The target is a bacterial tRNA-specific adenosine deaminase, an enzyme that converts adenosine to inosine at the wobble position of tRNA. The site considered here lies mainly along its N-terminal helix, together with nearby loop and strand residues and part of its C-terminal helix.

Target sequence: MATPKDYGFMQRALELAEIAAERGEVPVGAVVVQNGEIIGEGSNRPIGNCDPSAHAEIVALRRAADHAGNYRLPDATLYVTIEPCTMCFGAMIHARISRLVYGATEPRAGVVESQLQLGQAGFFNHRIAVEGGVMAEEGGDLVRDFFQRKR

Starting design, a helical minibinder of 70 residues: RRRRLRRRRLRRLTRIMRAMAREMKRHGLVENAEEFEEAMEEVMSRYGASEVAREALRRAVERLKREERR

Predicted complex (target, then binder):
Amino acid sequence: MATPKDYGFMQRALELAEIAAERGEVPVGAVVVQNGEIIGEGSNRPIGNCDPSAHAEIVALRRAADHAGNYRLPDATLYVTIEPCTMCFGAMIHARISRLVYGATEPRAGVVESQLQLGQAGFFNHRIAVEGGVMAEEGGDLVRDFFQRKR
Amino acid sequence: RRRRLRRRRLRRLTRIMRAMAREMKRHGLVENAEEFEEAMEEVMSRYGASEVAREALRRAVERLKREERR
């Protein structure tokens, strides 16, 4: 169940999404929080980094792992403005994060509640508690506004 | 150029923070603008929020307090 602190961390993710938009990237932002502190931040950057895997979640996880000195991030929560895809959910499993909070659904590529329900899958060797809908309208609006400007 | 980007960020962040306060109020997480401000300041102090974010919070709270006085 979302708390006031979850909204504060989602606010930071929304700021990072706006930064992605300013760079011409689809506006997705993510933060990784451990012990009440942000230990990794990410903005979507596949174009700028020439890296198809440089989604906001992946960037944030890499920075968090560097900060922690460990690719496993126990008791960490990942906040992301848009429902994650298969790649990013898998990375979260490998990172052993405990909790995922996301904003808007992603109907075409989202795998938490849209195309699949990977948060309920039994075949992973780790379970992530998932919660969506936090600032969903604002997360979705950023993406819609971004594509309208390009139209 | 940088000033135009800063002003645009400030306007959007202010709007987002007002929307956030209303969503939190709907969920019973805060009762009013003052409680929203306290919750946001606590989190923002932990990650060293920028001056634009702090100004956006101030503007959002002032607007919400005016609405509450109606």
């Amino acid at each position: 169940m979302a708390t006031p602190k979850d909204y504060g961390f989602m606010q930071r993710a929304l700021e990072l999404a706006e930064i992605a938009a300013e760079r011409g990237e689809v506006p997705v932002g993510a933060v990784v929080v451990q012990n009440g502190e942000i230990i990794g931040e990410g903005s979507n950057r596949p174009i700028g980094n020439c890296d198809p895997s440089a989604h906001a979640e992946i960037v944030a996880l890499r920075r968090a792992a560097d900060h922690a000195g460990n690719y496993r991030l126990p008791d960490a929560t990942l906040y992301v403005t848009i429902e994650p895809c298969t790649m990013c959910f898998g990375a979260m499993i490998h990172a052993r994060i405990s909790r995922l909070v996301y904003g808007a659904t992603e109907p075409r590529a989202g795998v938490v509640e849209s195309q699949l329900q990977l948060g309920q899958a039994g075949f992973f060797n780790h379970r992530i508690a998932v919660e969506g809908g936090v600032m969903a309208e604002e997360g979705g609006d950023l993406v819609r506004d971004f594509f309208q400007r390009k139209r | 150029r940088r000033r135009r980007l800063r002003r645009r960020r400030l306007r959007r962040l202010t709007r987002i923070m007002r929307a956030m306060a209303r969503e939190m109020k709907r969920h019973g997480l805060v009762e009013n603008a003052e409680e929203f401000e306290e919750a946001m300041e606590e989190v923002m102090s932990r990650y060293g929020a920028s001056e634009v974010a702090r100004e956006a919070l101030r503007r959002a709270v002032e607007r919400l307090k005016r609405e509450e006085r109606r």

Nothing here rests on measurement: all structures and outcomes are computed. Each trial makes one swap in the current lead, which is initially the starting design.

## Trial 1: I16T

I16, in the binder's first helix, only grazes target Q11, L14, M135 and E138. In predicted binding, the I16T variant falls far short of the current lead. It cannot be placed reliably on the target. Threonine is smaller and more polar, so the hydrophobic bulk near target L14 and M135 may matter more than the light contacts suggest.

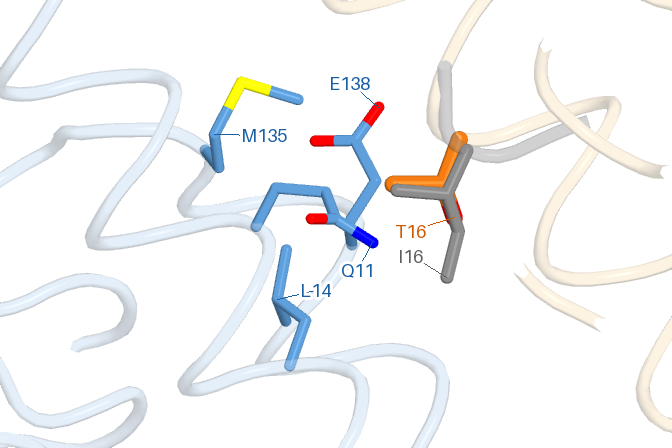
The I16T swap, with the old side chain in gray, the new one in orange, and target Q11, L14, M135 and E138 in blue. Here and below, any dashes link polar atoms that lie close in one sampled model; only those that persist from model to model count as bonds in the text.

## Trial 2: M40S

M40, in the binder's second helix, rests against target G8 and Q11. Should M40S be adopted, the target is expected to be held far more weakly. Serine forms a hydrogen bond to Q11 but gives up the packing, and other contacts shift, with binder M17 leaving target Q11 and binder V43 leaving target K5. Because glycine has no side chain, covering the helix at G8 probably requires a long nonpolar partner.

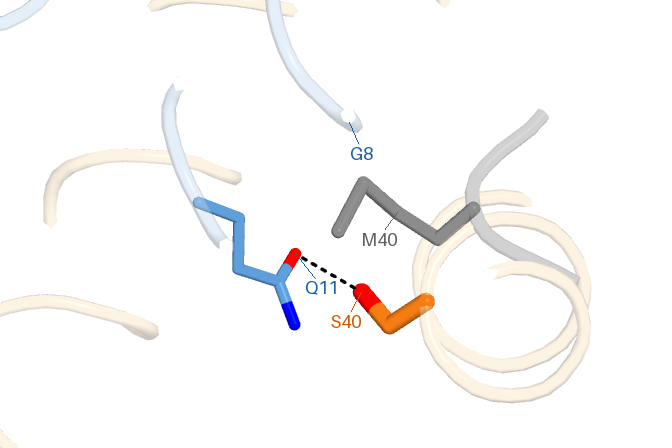
The M40S swap beside target G8 and Q11.

## Trial 3: A39Y

A39, also in the binder's second helix, lies just within reach of target P4. Introducing A39Y sharply lowers predicted affinity. No dependable bound arrangement emerges, perhaps because the aromatic ring is too large for the space beside the start of the target helix.

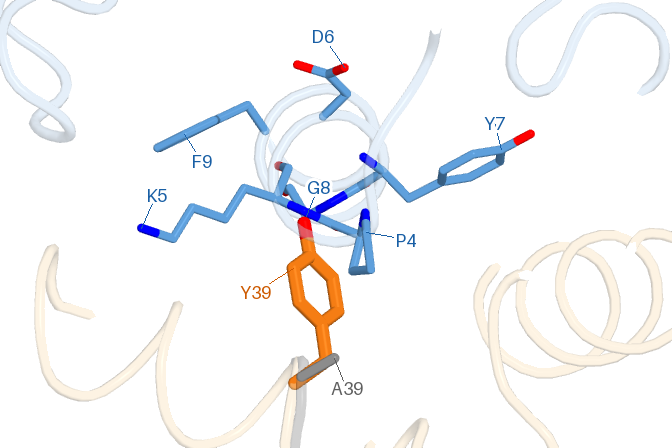
The A39Y variant laid onto the earlier design's pose, with target residues P4 through F9.

## Trial 4: L29K

From the loop after the binder's first helix, L29 contacts target T3, P4 and Y7. The L29K variant's modelled binding greatly underperforms that of the current lead, and its position on the target becomes uncertain. The proline and tyrosine rings offer a largely nonpolar surface, where burying a lysine charge would probably be costly.

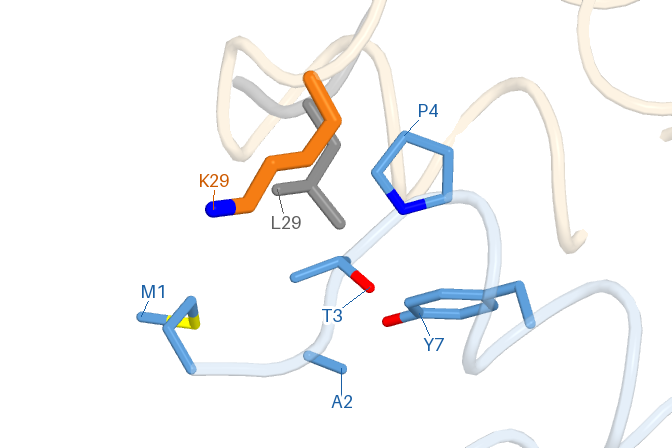
The L29K swap near target T3, P4 and Y7.

## Trial 5: E23A

E23, in the binder's first helix, lies against target Y7 and M135 and forms hydrogen bonds to Y7 and the M135 backbone. It also sits near the like charge of target E138. With E23A, the target is predicted to be held much more weakly. No well-defined complex results, suggesting that the glutamate's hydrogen bonds and packing outweigh any repulsion.

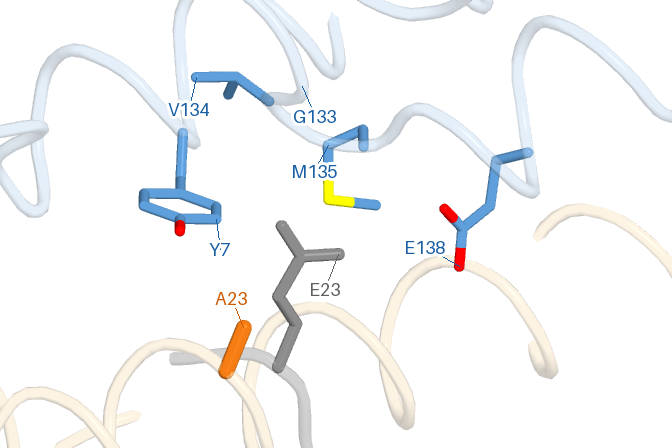
The E23A swap with target Y7, G133, V134, M135 and E138.

## Trial 6: V43T

V43, in the binder's second helix, sits against target K5, G8 and F9. Introducing V43T raises predicted affinity, and the variant becomes the current lead. Threonine stays on G8 and F9 but no longer engages K5. It keeps valine's branched shape, and its hydroxyl may suit a partly exposed position, although the contacts alone do not explain the gain.

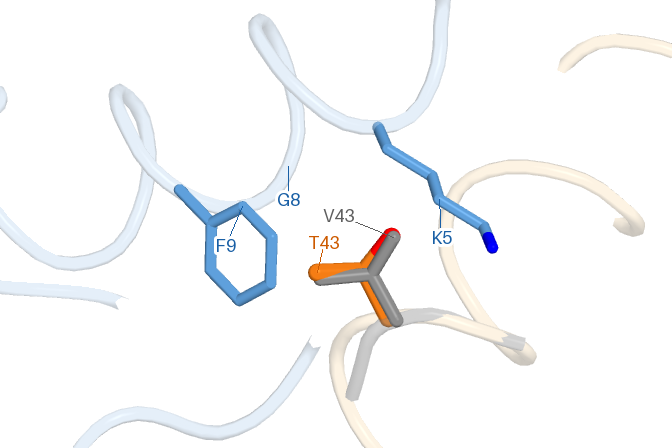
The V43T swap beside target K5, G8 and F9.

## Trial 7: A39N

Binder A39, with its faint contact to target P4, is now replaced by asparagine. The A39N variant's predicted binding parallels that of the current lead, so alanine stays. Asparagine makes fuller contact with P4, to no evident benefit. The position seems to have room for a modest side chain, though not for the tyrosine tried in the starting design.

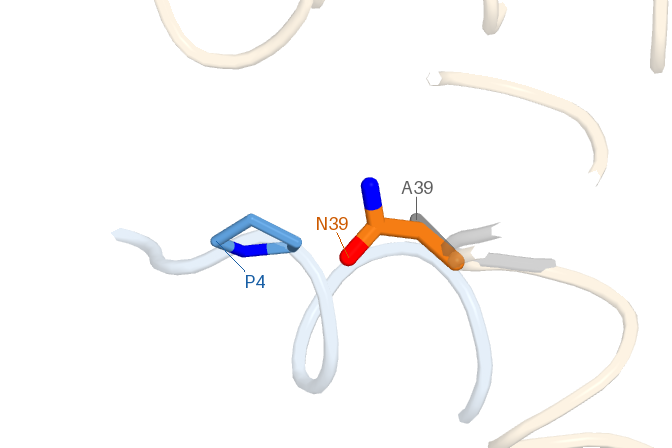
The A39N swap next to target P4.

## Trial 8: M17L

M17, in the binder's first helix, leans on target Q11. Should M17L be adopted, the target is expected to be held about equally tightly, and the swap is not kept. Leucine preserves the Q11 contact, so either of these similarly sized nonpolar residues appears adequate.

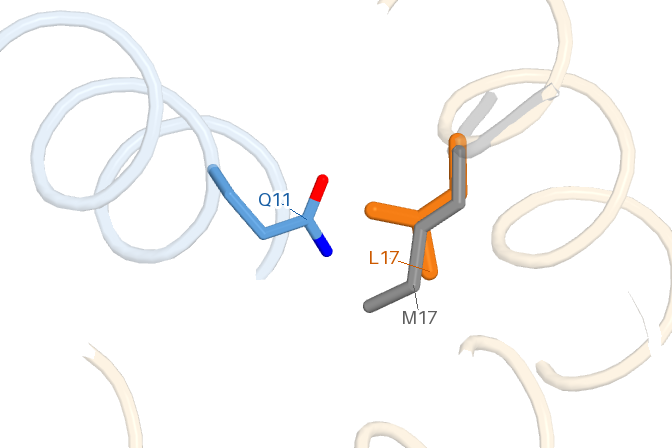
The M17L swap next to target Q11.

## Trial 9: R9H

R9, in the binder's first helix, forms a salt bridge with target E22. Introducing R9H leaves computed affinity about the same, and arginine is retained. Histidine trades the salt bridge for a hydrogen bond to target E18. On this acidic stretch, one polar interaction plausibly compensates for the other.

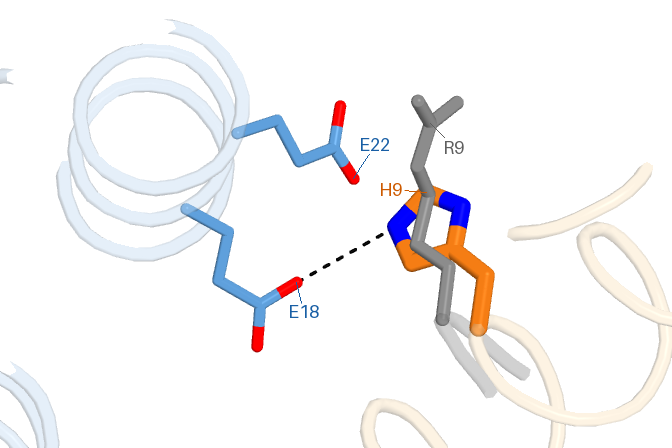
The R9H swap with target E18 and E22.

## Trial 10: L5Y

L5, near the start of the binder's first helix, rests on target E22. In predicted binding, the L5Y variant trails the current lead by a wide margin. Tyrosine keeps that contact and adds a hydrogen bond to E22. Farther away, binder E42 gains a salt bridge with target K5, while binder Y47 leaves target R12 and forms hydrogen bonds to the backbone of target G36 and E37. These distant changes may reflect less favorable seating of the binder, but the contacts give no clear cause.

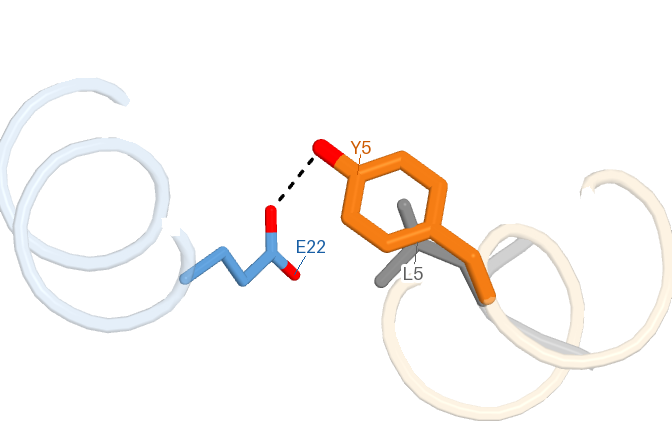
The L5Y swap next to target E22.

## Trial 11: R54Q

R54 lies in the binder's third helix and has no lasting contact with the target. With R54Q, the target is predicted to be held more tightly, and the swap joins V43T in the current lead. Glutamine also makes no persistent contact, but binder Y47 gains a hydrogen bond to the backbone of target G8. The benefit is presumably indirect, perhaps because removing a charge from an arginine-rich binder helps its helices settle.

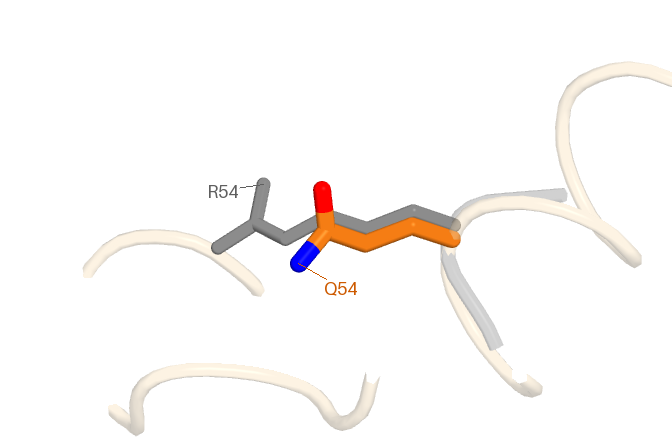
The R54Q swap, with no target residue near enough to be drawn.

## Trial 12: M20A

M20, in the binder's first helix, spans target Y7, Q11 and M135. Introducing M20A lowers predicted affinity. Alanine reaches only M135, and binder Y47 loses its hydrogen bond to target G8 and its contact with target F9, although binder R9 gains packing against target E18. Methionine's length probably fills a space that a methyl group leaves open.

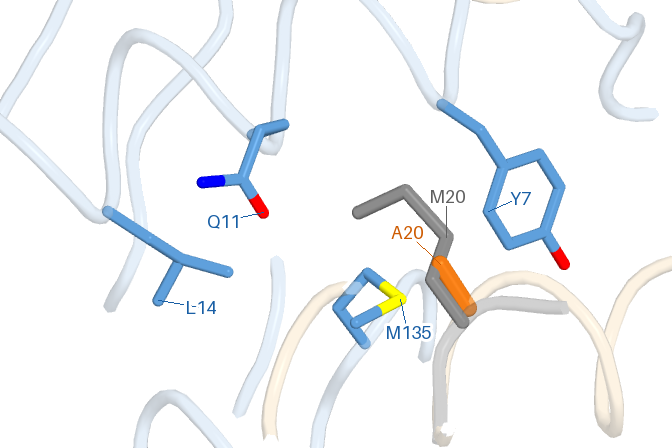
The M20A swap among target Y7, Q11, L14 and M135.

## Trial 13: M40D

Binder M40, which still covers target G8 and Q11, is replaced by aspartate. The M40D variant's modelled binding is far poorer than that of the current lead, and no reliable placement is found. As with serine, a short polar side chain seems unable to stand in for methionine, and burying a charge would add a further cost.

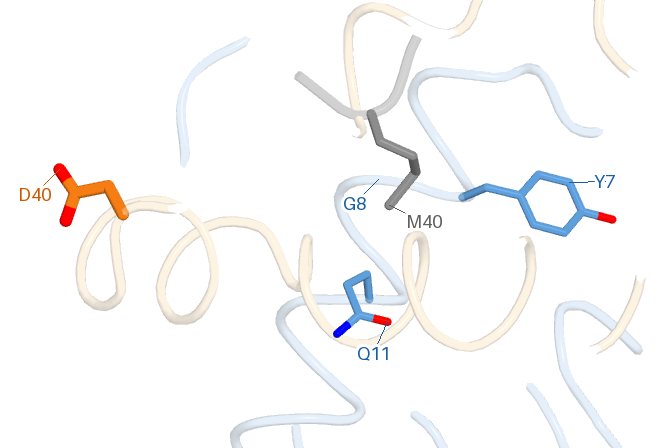
The M40D variant laid onto the earlier design's pose, with target Y7, G8 and Q11.

## Trial 14: R12K

The binder's R12, in its first helix, lies against target E18 and L142, forms salt bridges with target E18 and D145, and is close to the like charge of target R149. Should R12K be adopted, the target is expected to be held more tightly, so the swap enters the current lead. Lysine keeps the packing and salt bridge at E18 and remains near R149, but releases L142 and D145. Binder R9 meanwhile gains contact with target I19. The smaller cation may let this end of the helix fit better, though the contacts do not establish why.

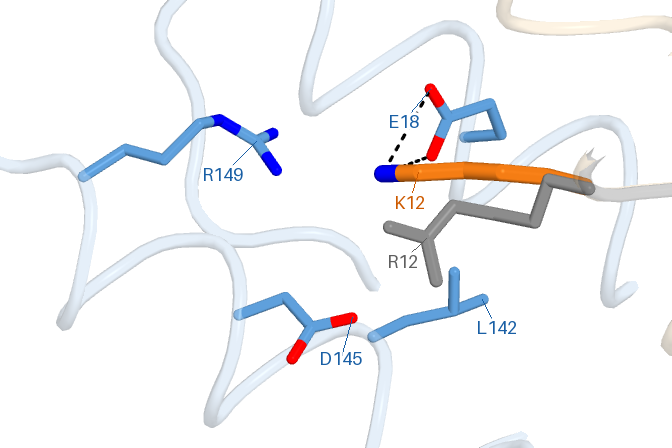
The R12K swap with target E18, L142, D145 and R149.

## Trial 15: H27K

H27, at the end of the binder's first helix, brushes target Y7. Introducing H27K keeps predicted affinity roughly level, and histidine stays. Lysine forms a hydrogen bond to Y7, which may be worth little at the rim of the interface, where water competes for it.

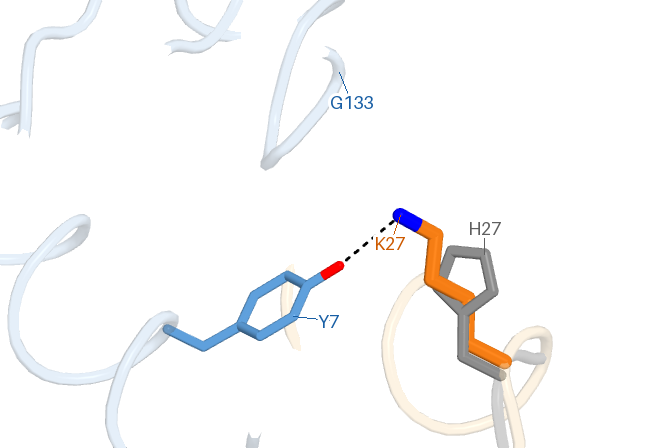
The H27K swap near target Y7 and G133.

## Trial 16: E23L

Leucine replaces binder E23, which still packs against and hydrogen-bonds to target Y7 and M135, close to target E138. In predicted binding, the E23L variant greatly underperforms the current lead, and its bound position is unresolved. Leucine offers comparable bulk but no side-chain hydrogen bonds. Taken with E23A, this points to the carboxylate's polar contacts as the likely requirement.

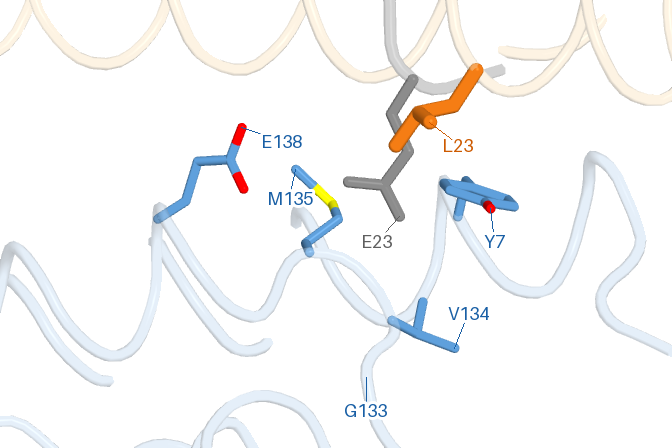
The E23L swap with target Y7, G133, V134, M135 and E138.

## The resulting design and the target's preferences

The best design overall carries V43T, R54Q and R12K. It is predicted to bind far better than the starting design, and its interface is modelled with confidence.

Final sequence: RRRRLRRRRLRKLTRIMRAMAREMKRHGLVENAEEFEEAMEETMSRYGASEVAQEALRRAVERLKREERR

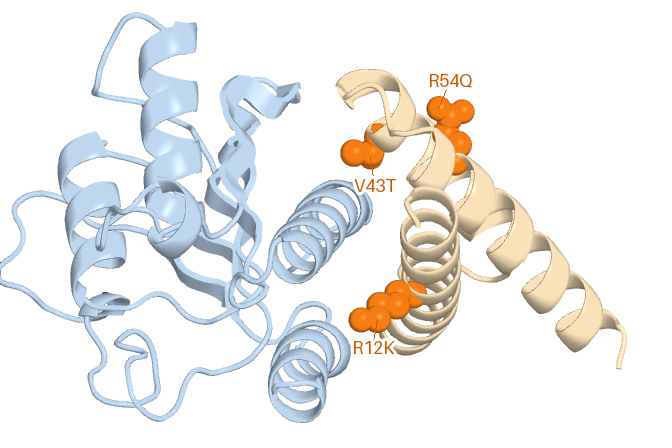
The whole final complex, with the target in pale blue, the binder in pale orange, and the side chains changed by R12K, V43T and R54Q as orange spheres.

The predictions favor a binder that covers the target's N-terminal helix with nonpolar side chains of sufficient reach. Binder I16 meets target L14 and E138, binder M20 spans target Y7, Q11 and M135, binder L29 covers target P4 and Y7, and binder M40 lies over target G8 and Q11. Beside them, the predictions favor glutamate at binder position 23, hydrogen-bonded to target Y7 and the M135 backbone.

Around this core, the preferred binder residues are threonine at 43, against target G8 and F9, lysine at 12, paired with target E18, and glutamine at 54, away from the interface. Binder Y47 contacts target G8, F9, Q11, R12 and I38, although no swap tests its importance. Binder positions 9, 17, 27 and 39 accept histidine, leucine, lysine and asparagine, respectively, with little predicted effect.

The predictions argue against short polar residues at binder positions 16 and 40, truncation at 20, loss of the carboxylate at 23, lysine at 29, and tyrosine at 5 or 39. Preserving the core's fit appears to count for more than adding hydrogen bonds at its margins.